The starting design is a 92-residue minibinder that rests its first strand and first helix against a bacterial KTSC domain-containing protein.

Target: MESRKHKQIANKIARIKGAEYHSDRGVDIRTDNQAIEIEIDPKAFGHAKQQLAGSTRTPYLAVPRPLVNEALNATRGTRFGVMDDNAKIIKSGRKKTS

Starting binder: MNIEPELEIHVDSDEEFIRSIARFLAKGDKANKVKRLGVVKVEDDGKEKYAVLLEFEGEKGLNPHLIIADTLEIAEKAKRIFEEVIKELKSQ

Co-folded model of the target and the binder:
């Protein structure tokens, strides 16, 4: 069940990116270059990373600013980036190397 | 210098956000282990930018972090805020 806050952030980021929010699929938002999962609960960060792990797009965890520090911790040493709830990049993600 | 930072974090002029990053990085005993805090010039995505270089004394040498800002003004503000937060944490 999706919270009101998660939906609000997802719709806002989708508008900023010019992309669609897909609440019924694994990755919340896909742009030309980015795969974005929105999380408002740190307990879900592990699941979000699993949803992003297979993507060929640059992976981002999108969080409210109070959760940025937890997101930085969760993505440390990985290709997963972090953005805030206005889609501002805090930590840049990286595409898979081949 | 060939230092690879442990974290590269982008900040804006939001002082409360800068403070939260400083508290995150310097929490616990880290505030007592600061070896360097200064503003350096960096290249980010082919552009000249400025960053606060925060280095801690770690188990295997220096533990560097870069706090990247779009302008020198923002980087200097961030450095001053980091100084304030570190001083506060050391007094606890």
């Amino acid at each position: 069940m999706e919270s009101r806050k998660h939906k609000q952030i997802a719709n806002k980021i989708a508008r900023i990116k010019g992309a669609e929010y897909h609440s019924d699929r694994g990755v919340d938002i896909r742009t030309d270059n980015q795969a974005i999962e929105i999380e408002i609960d740190p307990k879900a960060f592990g699941h979000a990373k699993q949803q992003l792990a297979g993507s060929t797009r640059t992976p981002y965890l999108a969080v409210p600013r109070p959760l940025v520090n937890e997101a930085l911790n969760a993505t440390r040493g990985t290709r997963f980036g972090v953005m805030d709830d206005n889609a501002k990049i805090i930590k840049s993600g990286r595409k898979k190397t081949s | 210098m060939n230092i690879e930072p442990e974290l590269e974090i982008h900040v804006d002029s939001d002082e409360e956000f800068i403070r939260s990053i400083a508290r995150f990085l310097a929490k616990g005993d880290k505030a007592n282990k600061v070896k360097r805090l200064g503003v350096v010039k960096v290249e980010d995505d082919g552009k000249e930018k400025y960053a606060v270089l925060l280095e801690f004394e770690g188990e295997k040498g220096l533990n560097p972090h870069l706090i990247i800002a779009d302008t020198l003004e923002i980087a200097e503000k961030a450095k001053r805020i980091f100084e304030e937060v570190i001083k506060e944490l050391k007094s606890q």

Every structure and binding effect here comes from computation, and none has been measured.

Along the binder's strand, L7 lies against target R76, I9 meets target L72, and H10 forms a backbone-to-backbone hydrogen bond with target I90. In the following loop, D12 and D14 make salt bridges to target R65. From the helix, F17 nestles among target R65, V68 and I90, S20 hydrogen-bonds to target N69, and F24 covers target N69 and N73. Each round alters the parent sequence, meaning the best design so far.

Binder loop residue E6 only grazes target R76, while F17 contacts target R65, V68 and I90. Which way does predicted binding move with E6->A and F17->Y? Sharply downward. The variant finds no reliable placement. Tyrosine's hydroxyl may sit poorly in a largely nonpolar site, though the two replacements cannot be judged apart.

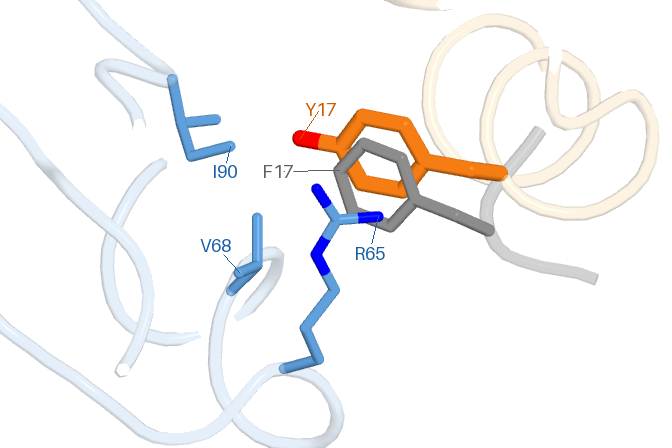
F17->Y beside target R65, V68 and I90, with the old side chain gray, the new one orange and target residues blue. Each close-up shows one of several predicted models, with close polar atoms joined by dashes; some don't hold up in repeat predictions, and the text doesn't count them.

E8, on the binder's strand, brushes target I90 and K91, much as E6 brushes target R76. Does reversing both charges, with E6->K and E8->K, compromise recognition? No, predicted recognition is about the same, and the parent sequence stays. K6 has no lasting contact and K8 brushes the same neighbours, suggesting that neither charge matters much in this design.

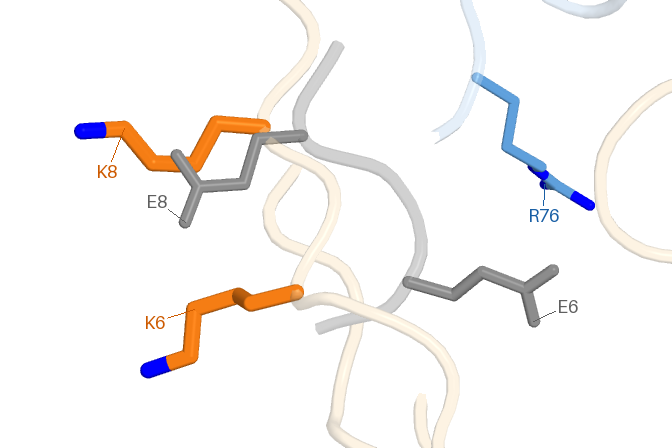
E6->K and E8->K, shown with target R76.

Binder D12 pairs with target R65 and leans on target K88, while I21, in the binder's helix, lightly touches target V68, N69 and L72. Are D12->Y and I21->V together affinity-enhancing, affinity-reducing or affinity-neutral? Affinity-reducing, by prediction. No dependable complex emerges. Losing the negative charge beside R65 is a plausible cause, but the smaller valine could contribute.

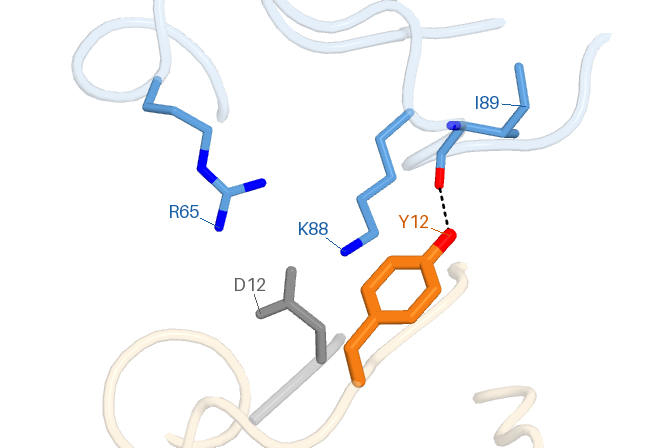
D12->Y beside target R65, K88 and I89.

On the binder's helix, F17 sits against target R65, V68 and I90, with I21 a turn away, just reaching target V68, N69 and L72. Where does modelled binding go with F17->L and I21->F? Far downward. The binder's position becomes uncertain. A ring at 21 apparently cannot stand in for one at 17, and it may add crowding of its own.

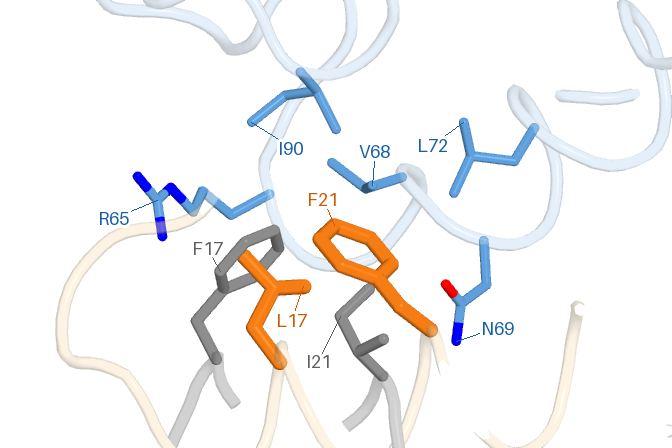
F17->L and I21->F among target R65, V68, N69, L72 and I90.

Do E6->L, at the fringe of target R76, and F17->S, facing target R65, V68 and I90, compromise recognition? Yes, severely, the prediction says. No convincing bound arrangement appears. Serine is small and polar, and probably leaves bare the surface that phenylalanine covers, although the leucine's share is unknown.

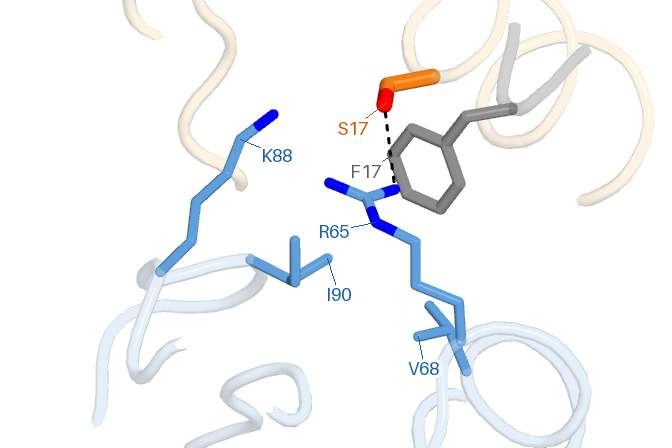
F17->S beside target R65, V68, K88 and I90.

D44, in the binder's second strand, and I74, in its third helix, have no regular contact with the target. How should we classify D44->E with I74->Q? As affinity-reducing, according to the calculation. Neither new side chain engages the target, so the contacts offer no explanation.

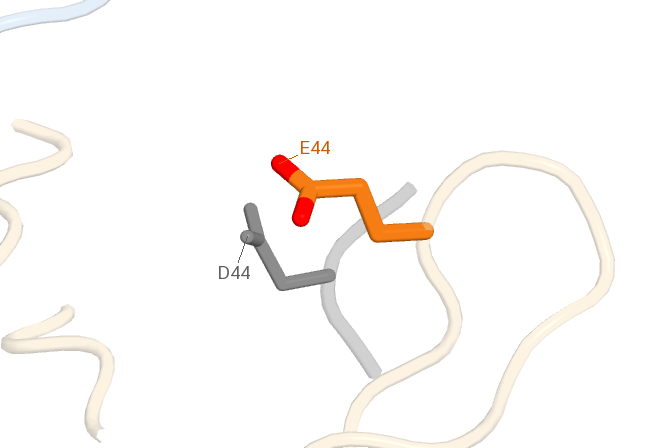
D44->E, with no target residue near enough to draw.

In which direction does predicted binding move with D12->S alone, at the binder residue that pairs with target R65 and rests on target K88? Downward. S12 hydrogen-bonds to K88 and binder E8 gains a hydrogen bond to target S92, but the salt bridge is gone. Binder H10, F17 and F24 also lose their packing against target I90, R65 and N69, respectively. The aspartate therefore seems to help seat the wider interface.

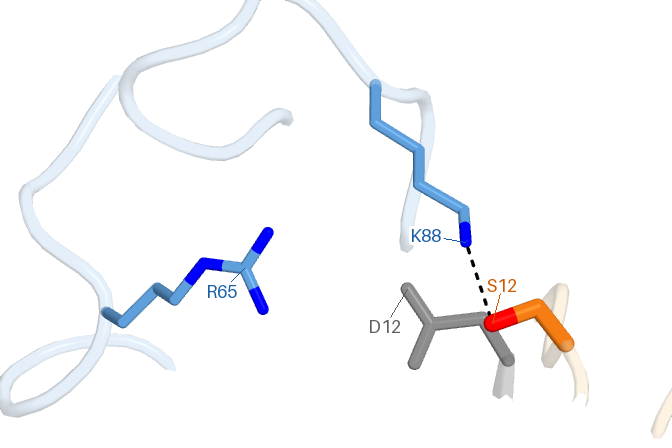
D12->S beside target R65 and K88.

Binder F24 covers target N69 and N73, and binder I21 skims target V68, N69 and L72. Is recognition compromised by I21->L with F24->H? Yes, it is predicted to suffer greatly. The variant cannot be placed with confidence. Histidine's smaller, more polar ring may cover the target helix poorly, but the change at 21 could also matter.

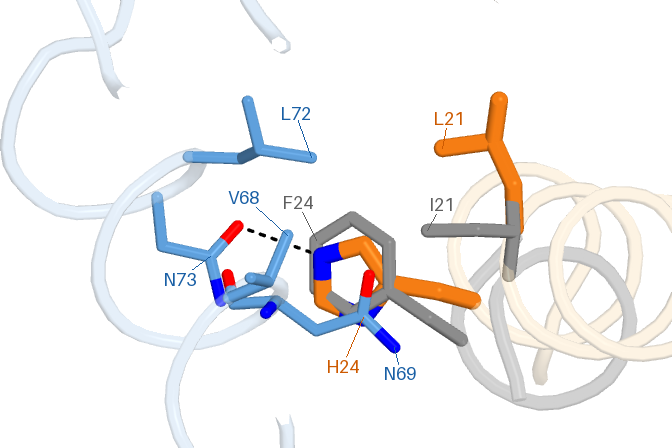
I21->L and F24->H facing target V68, N69, L72 and N73.

On the binder's strand, E8 glances off target I90 and K91, and I9 presses against target L72. Do E8->F and I9->V enhance affinity, reduce it or leave it alone? They reduce the computed affinity. With no trustworthy structure, we can only suspect that valine reaches L72 less well or that the bulky ring fits awkwardly.

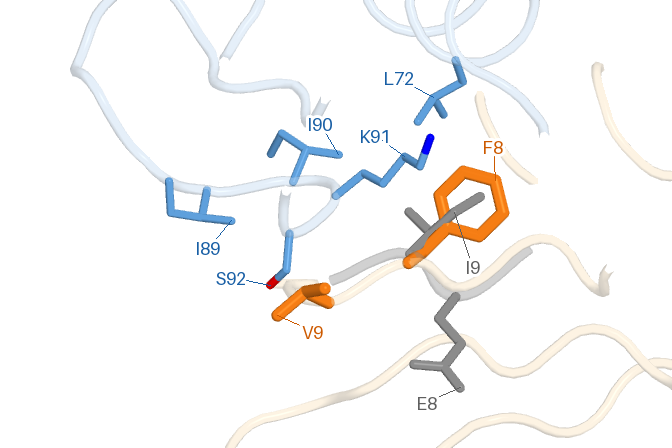
E8->F and I9->V laid onto the parent sequence's pose, near target L72, I89, I90, K91 and S92.

Binder L7 lies against target R76, while V11, in the loop after the strand, has no consistent partner. Which way does predicted binding move with L7->Y and V11->I? Upward, and this variant becomes the parent sequence. Y7 hydrogen-bonds to the backbone of target L72 and lies against target L72, R76 and K91, whereas I11 merely grazes target K88. Tyrosine offers both a broad ring for long side chains to rest on and a hydroxyl, which makes it the likelier contributor, though neither replacement is tested alone.

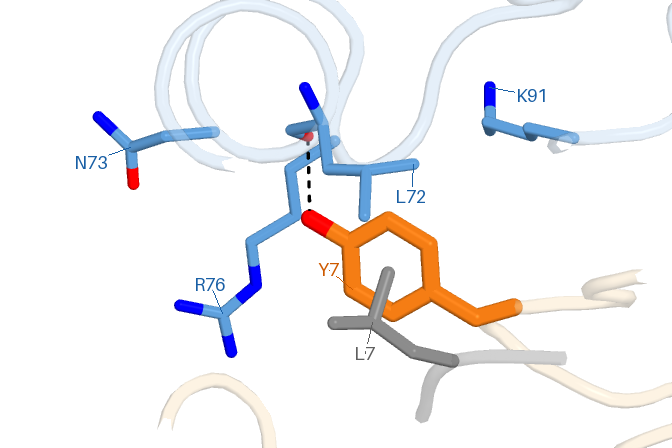
L7->Y among target L72, N73, R76 and K91.

Binder F24 now spans target N69, L72 and N73. Does F24->A compromise recognition? Yes, the predicted loss is large, and no settled binding position remains. This single replacement isolates position 24, where alanine's methyl group is presumably too small to cover the target helix.

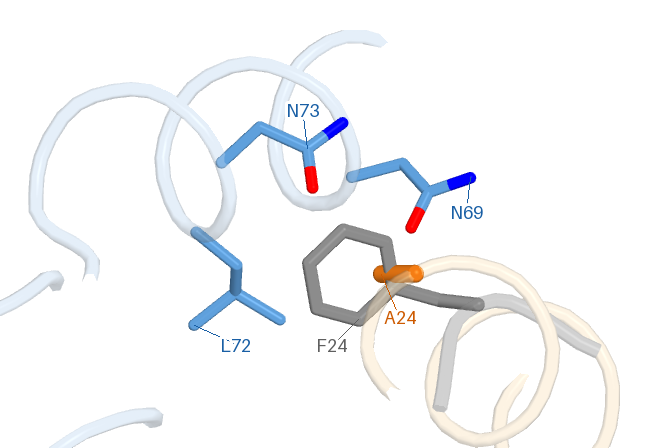
F24->A opposite target N69, L72 and N73.

In this parent sequence, E6 forms a salt bridge with target R76, and F17 still meets target R65, V68 and I90. Into which category do E6->A and F17->Y fall here? Strongly affinity-reducing, as modelled. A6 loses hold of R76, and Y17 keeps R65 and I90 but loses V68. The hydroxyl may push the ring out of its nonpolar seat, and the missing salt bridge may add to the cost.

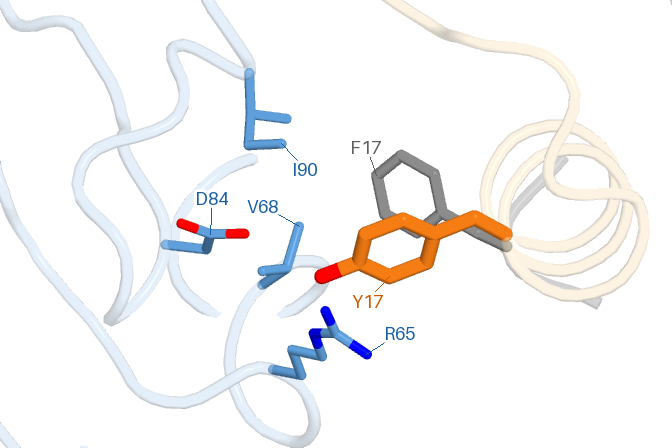
F17->Y with target R65, V68, D84 and I90.

Neither E4, in the binder's opening loop, nor I18, in its first helix, keeps contact with the target. Where do E4->N and I18->V take predicted binding? Upward, so both join the parent sequence. N4 and V18 also lack target partners, leaving the gain unexplained by contacts.

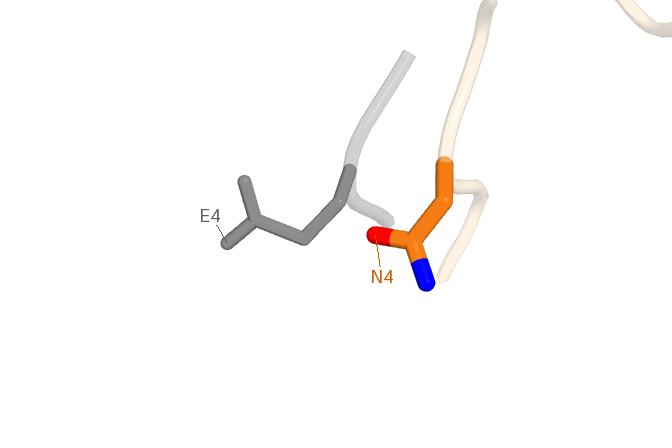
E4->N, with no target residue within drawing range.

Binder D12 still pairs with target R65 and leans on target K88. Does D12->Y by itself compromise recognition? Yes, computed recognition weakens. Y12 stays against K88 and hydrogen-bonds to the backbone of target I89, while binder E8 gains hydrogen bonds and packing with target S92. Yet the salt bridge disappears, as does the packing of binder I9, H10 and F17 against target L72, I90 and R65, respectively. As with serine, new hydrogen bonds seem unable to repay the loss of the charge.

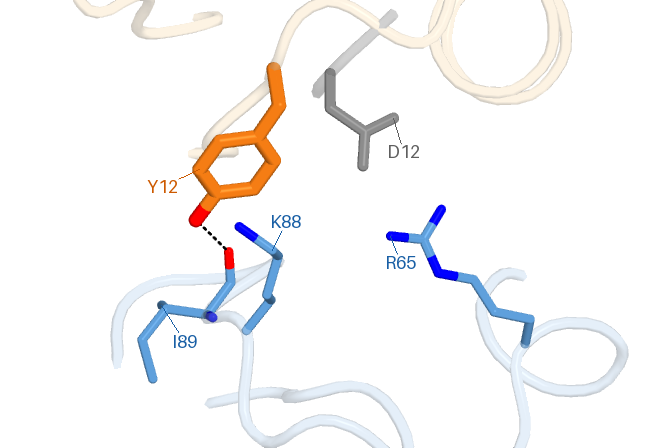
D12->Y near target R65, K88 and I89.

A26 belongs to the binder's first helix and has no stable target contact. Is A26->V affinity-enhancing, affinity-reducing or affinity-neutral? Affinity-enhancing, by prediction, and it enters the parent sequence. V26 does not engage the target either. It might improve packing within the binder, but the contacts cannot tell us.

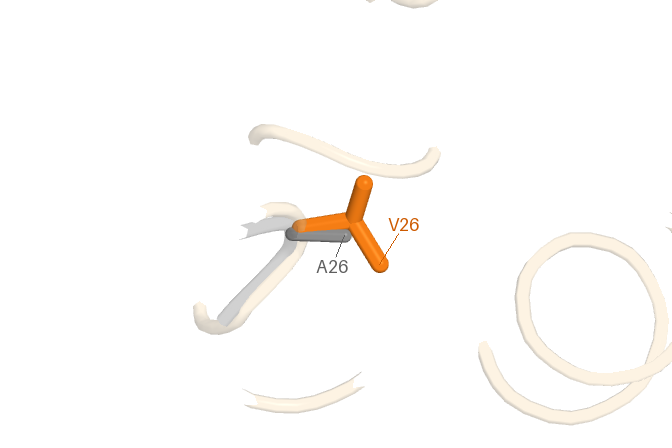
A26->V, with no target residue close enough to show.

Binder Y7 hydrogen-bonds to target L72 and rests against it and target R76, while binder F17 occupies its site among target R65, V68 and I90. Which way does expected binding move with Y7->I and F17->D? Steeply downward. No credible complex forms in the calculation. Isoleucine cannot make tyrosine's hydrogen bond, and aspartate brings a charge to nonpolar V68 and I90, so either or both could be responsible.

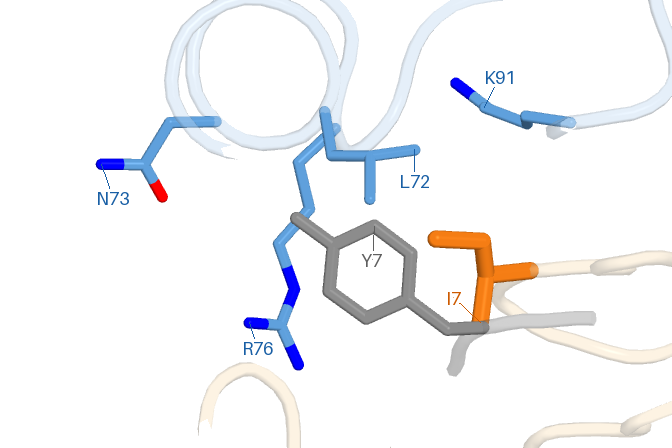
Y7->I beside target L72, N73, R76 and K91.

The best design overall carries E4->N, L7->Y, V11->I, I18->V and A26->V. It is predicted to bind far better than the starting design, and its interface is modelled with confidence.

Final binder: MNINPEYEIHIDSDEEFVRSIARFLVKGDKANKVKRLGVVKVEDDGKEKYAVLLEFEGEKGLNPHLIIADTLEIAEKAKRIFEEVIKELKSQ

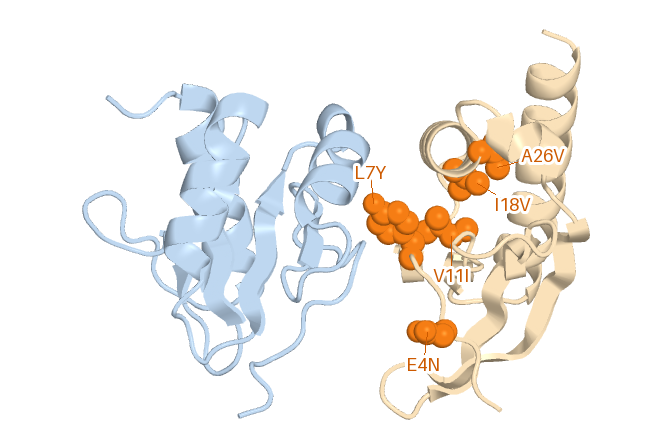
The final complex, with the target pale blue, the binder pale orange and side chains that differ from the start as orange spheres.

So what does this target want from a binder? The predictions favor phenylalanine at two helix positions, with F17 against target R65, V68 and I90, and F24 across target N69, L72 and N73. They favor an acidic loop, where D12, alongside D14, pairs with target R65. On the strand, the preferred design has Y7 bridging target L72 and R76, nonpolar I9 against L72, and the H10 backbone bonded to target I90, while nearby binder E6 pairs with R76. Positions without direct contacts also deserve attention, since replacements there move predicted binding in both directions.

The clearest things to avoid, each shown by single replacements, are trading away the charge at binder position 12 and stripping the ring from position 24. The predictions also disfavor every variant that replaces F17, even with tyrosine, although each of those carries a second replacement.